# Single-residue edits of a minibinder against a Bacillales IDEAL domain-containing protein

The surface covered by the binder lay along the helices of an IDEAL domain-containing protein from Bacillales, where exposed hydrophobic side chains were bordered by acidic and basic ones. The binder was a 79-residue minibinder with three helices. All structures and effects described here were computational predictions, and none was confirmed by experiment.

Target sequence: MKNEKLPSELVKSYLANKKNQDATLQDTFIEMIIHESILINKRTQLEQQIDQALDKRNKPLFLKLSSEINELLKMFGT

Starting binder sequence: SSKKKELLEKIINIFAKILTKFVEKVLEVVFPEPEGPPPPGPPETEDERRKVRERFMTVIRIFLNPEAIKILLAIALAQ

Co-folded model of the target and the binder:
């Protein structure tokens, strides 16, 4: 019934895995978290840029950003 | 499993089609072709542009969400 957040859970998992000889699974888990964080950050940047393109009615920029959104969506499927 | 990857690709393709339709709607409403005389009634047109913009941004936030994709995949696999 602990209400502690995920950073505390990550530290505990890392320390337990360091005691074991199999560090490969730990590295894979960390890489997945970093990958998702990068994709979410990119989405936030594109959302802000799209909002600006719509405010300024910059059609070429909007089209370019829309293409980047489709590519980002494909990255979420990997 | 290979079935999981196939379902994920189908979900992504459906999202891509939906995004494309919203992009087309934005191009039609927010970036109209510059032809003919200027439109006569600006307030209703600006309200429509704002609604289309808001819907597009909501679609982006919902569809580009790794948790939403995982949930949809789980529902499809429970079939």

Each mutant carried one edit to the binder and was compared with the reference, meaning the best design up to that point.

## The hydrophobic patch around target Leu73

Leu64Tyr replaced a loop leucine that lay against target Arg43, Ile69, Leu72, Leu73 and Phe76, with a backbone hydrogen bond to Arg43. The edit was computed to be unfavorable. The mutant could not be placed reliably on the target, perhaps because the site accommodated a branched aliphatic side chain more easily than a long, rigid ring.

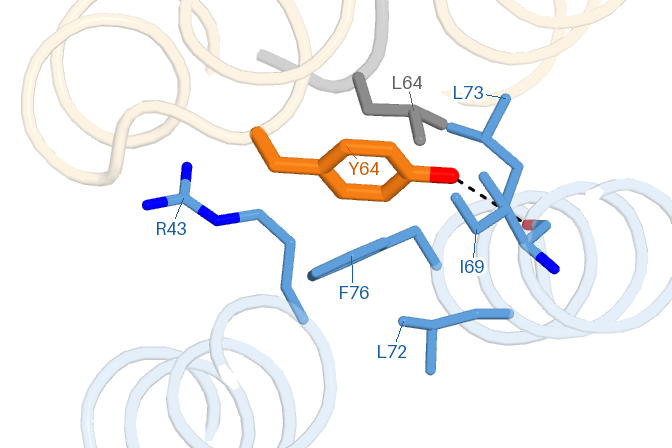
Leu64Tyr is shown with the old side chain in gray, the new one in orange, and target Arg43, Ile69, Leu72, Leu73 and Phe76 in blue. Only one of the repeated predictions is pictured each time, with dashes for its possible hydrogen bonds; the text follows the consensus of the predictions, so the two can differ.

In helix 1, Phe15Trp enlarged a side chain that rested on target Leu73. The computed effect was unfavorable. No dependable binding geometry emerged, and the indole may have been too large for the space available.

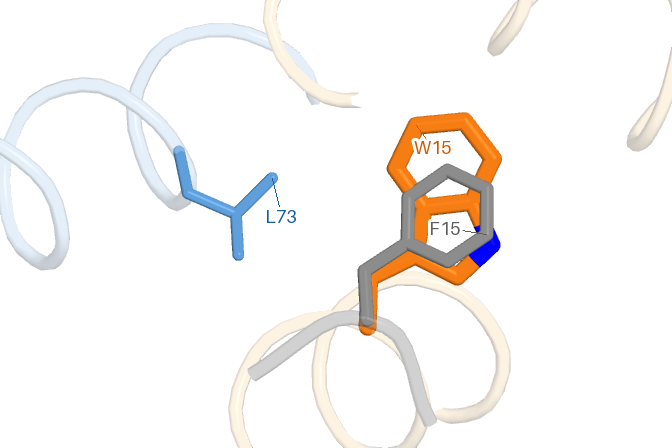
Phe15Trp is shown beside target Leu73.

## The start of binder helix 3

Glu67Arg reversed the charge of a residue that sat close to the similarly negative target Glu36. This edit was computed to be favorable, and the mutant became the reference. Arg67 formed a salt bridge with Glu36. Exchanging repulsion for attraction probably outweighed the contacts lost between binder Ile12 and target Gly77 and between binder Ile60 and target Ile69.

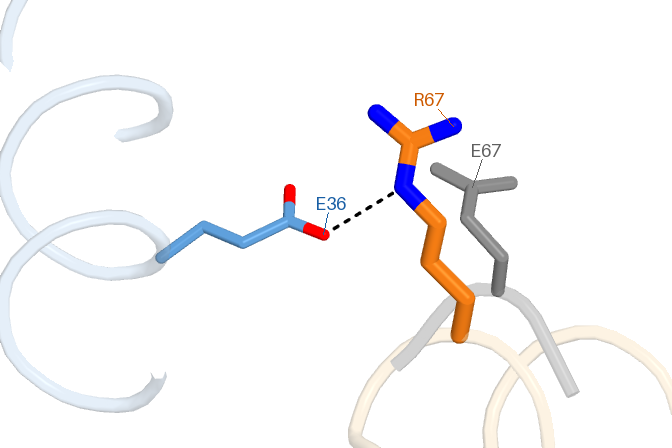
Glu67Arg is shown with target Glu36.

Pro66Leu altered the adjacent residue, which touched target Phe76. It was computed to be strongly unfavorable, and the arrangement of the complex became uncertain. Proline restricts the backbone and often suits the start of a helix, so its removal may have loosened the junction with the loop carrying binder Leu64.

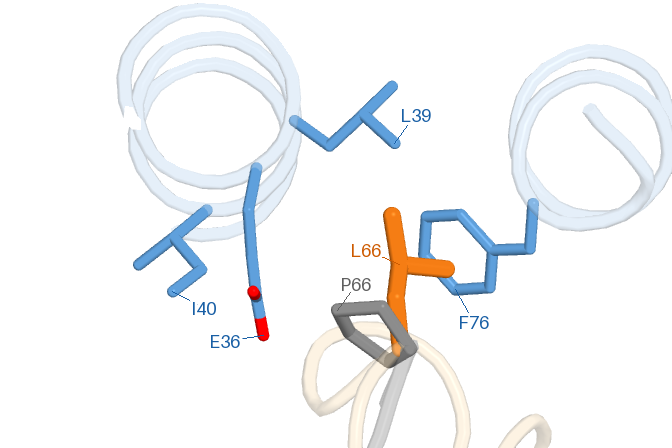
Pro66Leu is overlaid on the reference pose, with target Glu36, Leu39, Ile40 and Phe76.

## The surface from target Leu54 to Leu63

Leu27Met changed a helix 1 residue in contact with target Lys59, Phe62 and Leu63. The computed effect was essentially neutral, and the edit was not retained. Methionine kept the same partners, as might be expected of a similarly sized hydrophobic residue. Added contacts of binder Ile12 with target Lys74, and of binder Met57 with target Ile50 and Asp51, brought no evident benefit.

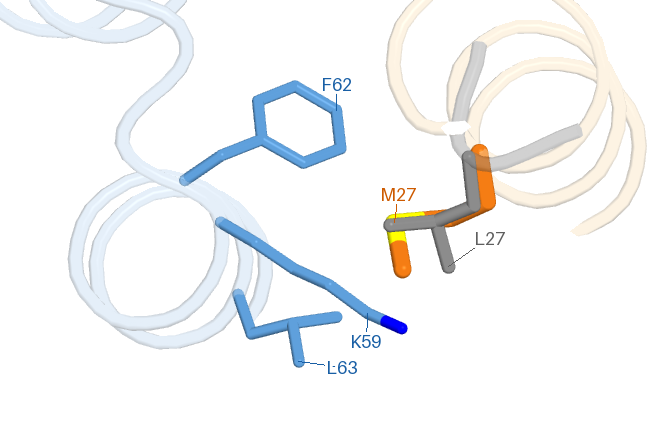
Leu27Met is shown against target Lys59, Phe62 and Leu63.

Phe31Leu removed an aromatic ring from a loop position that touched target Leu54, Arg57, Asn58, Lys59 and Phe62. The change was computed to be favorable and joined Glu67Arg in the reference. Leucine kept all of these partners except Asn58. Elsewhere, binder Met57 reached target Ile50 and binder Ile60 reached target Arg43 and Ile69, while binder Leu64 lost target Leu73. The smaller side chain may have let helix 2 settle more closely.

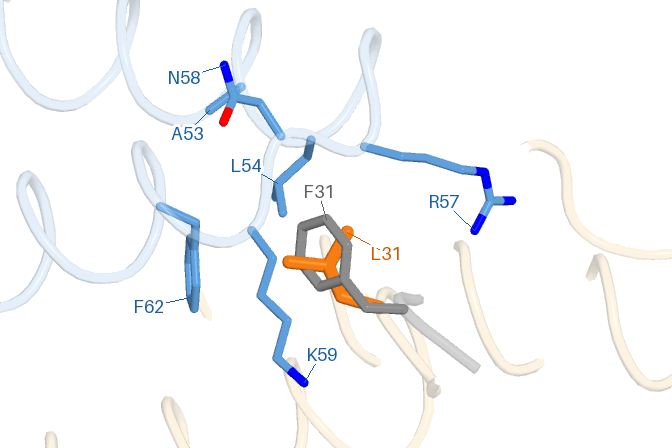
Phe31Leu is shown among target Ala53, Leu54, Arg57, Asn58, Lys59 and Phe62.

Val30Ser introduced a hydroxyl where valine had only grazed target Leu54. A large unfavorable effect was computed, with no reliable placement of the binder. So marginal a contact hardly explained the result, although serine might have destabilized the end of helix 1.

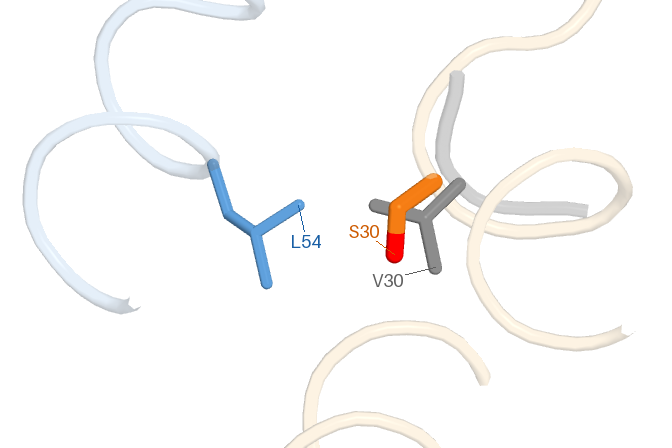
Val30Ser is shown near target Leu54.

## The C-terminal end of the target

Leu8Trp enlarged a helix 1 residue that lay on target Gly77. It was computed to be markedly unfavorable. Tryptophan reached target Phe76 as well as Gly77, and binder Leu64 regained target Leu73. However, binder Ile60 and Arg61 lost their respective contacts with target Arg43 and Glu47, suggesting that the added bulk shifted helix 2.

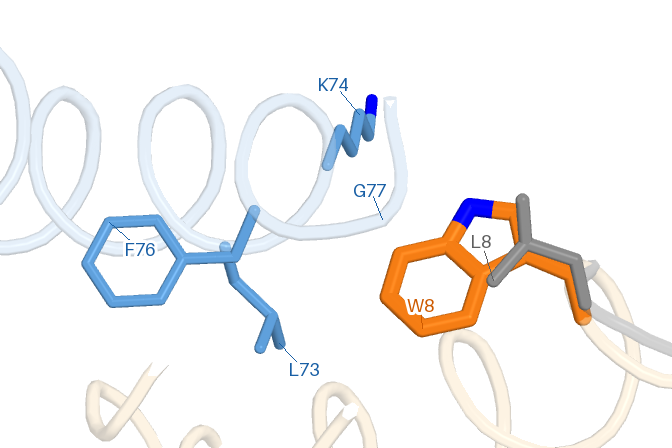
Leu8Trp is shown with target Leu73, Lys74, Phe76 and Gly77.

Leu64Phe replaced the loop leucine, which in this reference touched target Arg43, Ile69, Leu72 and Phe76 and retained its backbone hydrogen bond. The computed outcome was strongly unfavorable, and the complex was poorly defined. Because phenylalanine lacks the hydroxyl of tyrosine, their shared aromatic ring was the likelier difficulty in both mutants.

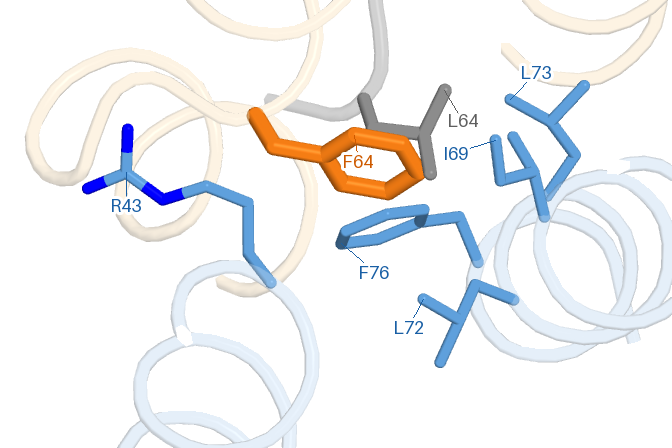
Leu64Phe is shown among target Arg43, Ile69, Leu72, Leu73 and Phe76.

## Target Phe62 and the nearby aspartates

Val23Phe altered a helix 1 position that met target Phe62 and Ser66. This mutant was computed to be highly unfavorable. Its contacts could not be assigned with confidence, but a phenyl ring plausibly needed more room than the facing helices allowed.

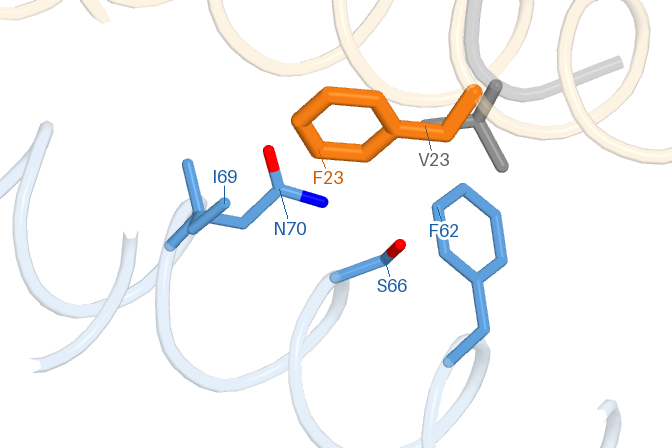
Val23Phe is shown opposite target Phe62, Ser66, Ile69 and Asn70.

One turn along, Val26Tyr replaced another valine resting on target Phe62. The prediction was strongly unfavorable and gave no trustworthy pose. Tyrosine may have crowded a spot suited to a compact nonpolar group.

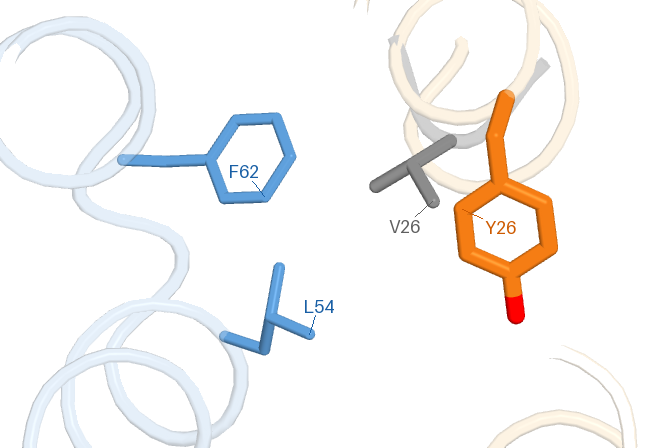
Val26Tyr is overlaid on the reference pose, with target Leu54 and Phe62.

Arg53Met removed a charge from helix 2. The arginine had formed salt bridges with target Asp51 and Asp55, donated a hydrogen bond to the Asp51 backbone and leaned on Leu54. The edit was computed to be unfavorable by a wide margin. No convincing complex was obtained, probably because methionine could mimic the aliphatic stem of arginine but could not replace its polar interactions.

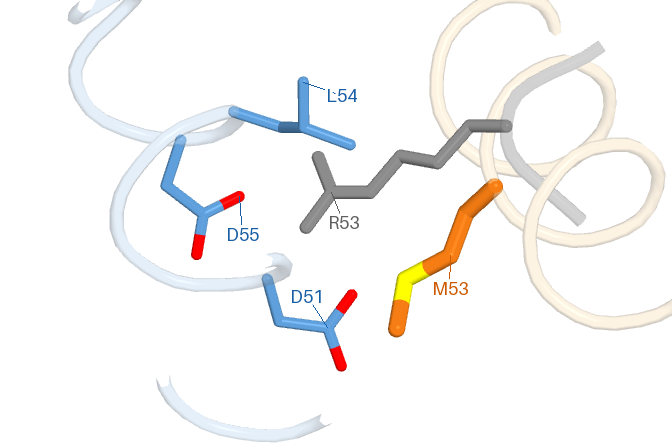
Arg53Met is overlaid on the reference pose, with target Asp51, Leu54 and Asp55.

## Around target Phe76 and Phe62

Ile69Met changed the binder helix 3 residue that abutted target Phe76. The effect was computed to be unfavorable. Methionine left Phe76 and only brushed target Leu73, while binder Leu19 gained a contact with the target's own Ile69 and binder Ile60 lost target Arg43. The branched isoleucine apparently fitted against the ring better than a flexible chain did.

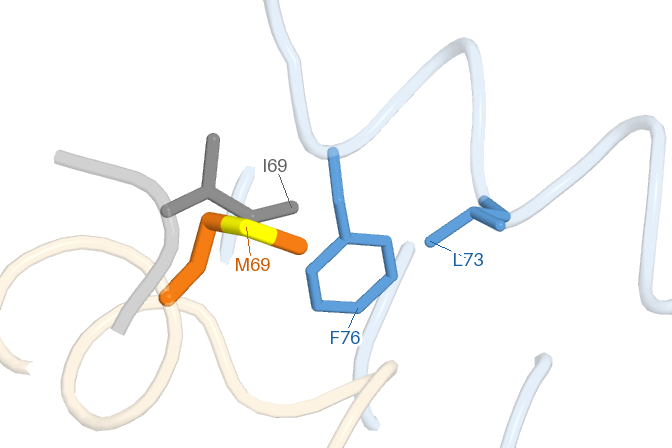
Binder Ile69Met is shown with target Leu73 and Phe76.

Ile69Gln placed an amide at the same Phe76-facing binder position. Here the computed effect was strongly unfavorable, and the binding mode was unresolved. Glutamine gave up both branching and hydrophobic character, which could account for the larger penalty.

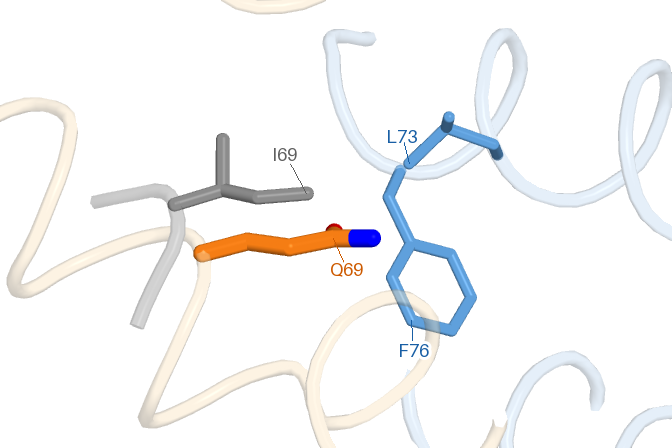
Binder Ile69Gln is overlaid on the reference pose, with target Leu73 and Phe76.

Val26Ser put a small polar residue in place of a valine touching target Phe62. It was computed to be very unfavorable, with no well-defined pose. Taken with Val26Tyr, this suggested that the position required both modest size and a nonpolar surface.

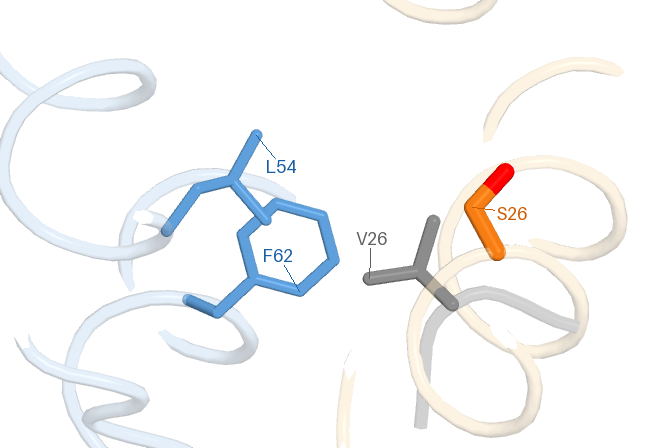
Val26Ser is shown near target Leu54 and Phe62.

Asn65Ser shortened a loop residue that made only glancing contact with target Arg43 and Phe76. The computed change was large and unfavorable. Serine still skimmed Arg43, but the interface shifted. Binder Ile69, Lys70 and Leu77 gained packing against target Leu39, Glu36 and Met32, respectively, whereas binder Leu8, Met57 and Leu64 lost target Gly77, Ile50 and Leu72. The asparagine may have shaped the turn that oriented helix 3.

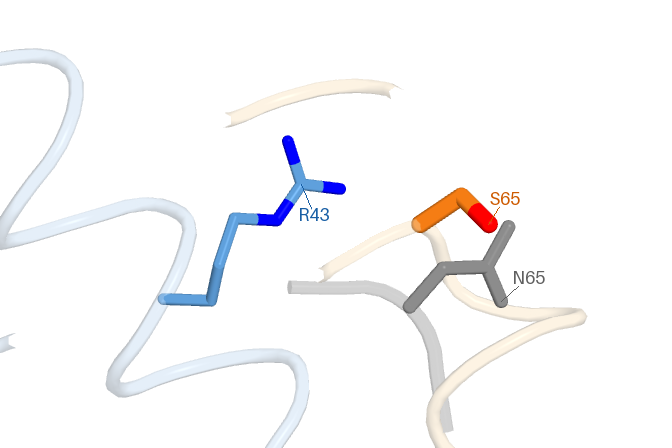
Asn65Ser is shown near target Arg43, with the reference binder overlaid on the mutant pose.

## Binder helix 1 opposite target Ser66

Val23Thr exchanged a methyl group for a hydroxyl in the residue touching target Phe62 and Ser66. The edit was computed to be favorable and was carried into the reference. Threonine kept Phe62 but no longer packed against Ser66, and binder Leu64 recovered target Leu73. Unlike phenylalanine, it preserved the small, branched shape of valine, which probably explained its fit, although the contacts did not clearly account for the gain.

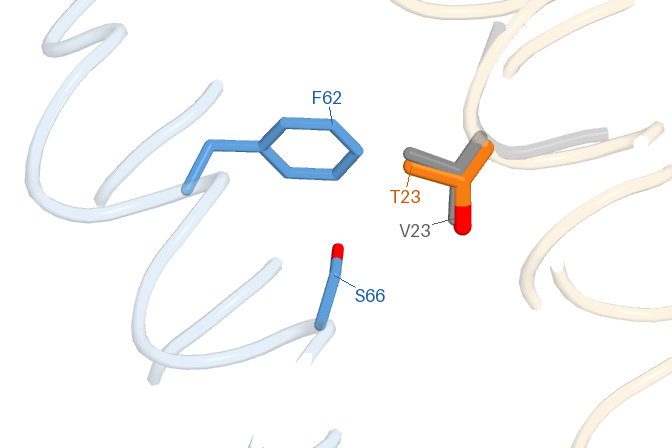
Val23Thr is shown with target Phe62 and Ser66.

Leu19Phe enlarged a residue that lay just within reach of target Ile69, Asn70 and Leu73. A strongly unfavorable effect was computed. The ring pressed against target Ser66, Ile69 and Asn70, while binder Arg61 lost its packing with target Glu47. Closer local contact may have come at the expense of the overall fit.

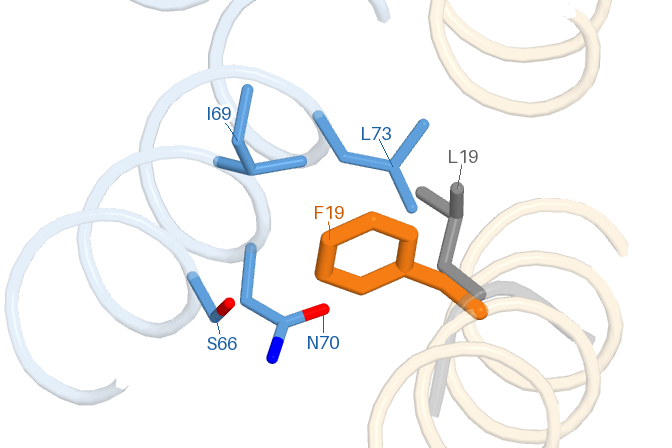
Leu19Phe is shown opposite target Ser66, Ile69, Asn70 and Leu73.

## The interface as a whole

The best design was Phe31Leu + Glu67Arg + Val23Thr. It was computed to be far more favorable than the starting binder, and its interface was predicted with confidence.

Final binder sequence: SSKKKELLEKIINIFAKILTKFTEKVLEVVLPEPEGPPPPGPPETEDERRKVRERFMTVIRIFLNPRAIKILLAIALAQ

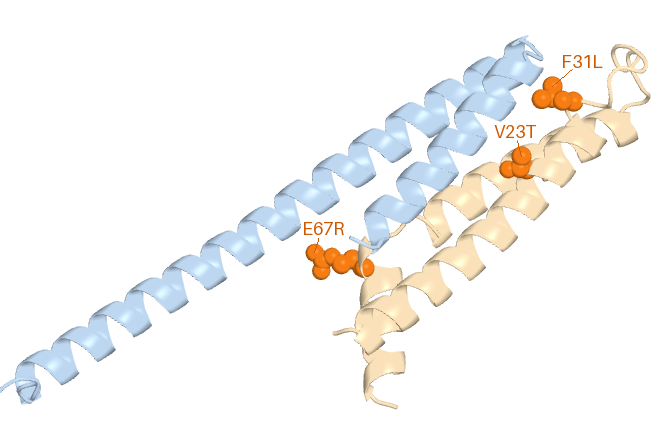
The final complex is shown with the target in pale blue, the binder in pale orange and the side chains that differ from the start as orange spheres.

The predictions favored compact, mostly aliphatic side chains around target Phe62 and Phe76. Near Phe62, the preferred binder residues were threonine at 23, valine at 26 and 30, leucine or methionine at 27 and leucine at 31. Near target Leu73 and Phe76, they were binder Leu8, Phe15, Leu64, Pro66 and Ile69, with Asn65 preserved in the turn. Binder Phe56, Met57 and Ile60 covered the intervening surface but were not edited.

At the acidic borders, the predictions favored positive charge, with binder Arg53 facing target Asp51 and Asp55 and binder Arg67 facing target Glu36. They disfavored added aromatic bulk at binder positions 8, 15, 19, 23, 26 and 64, even where it created new contacts. They also disfavored serine at 26, 30 or 65, leucine at 66, methionine at 53, and methionine or glutamine at 69.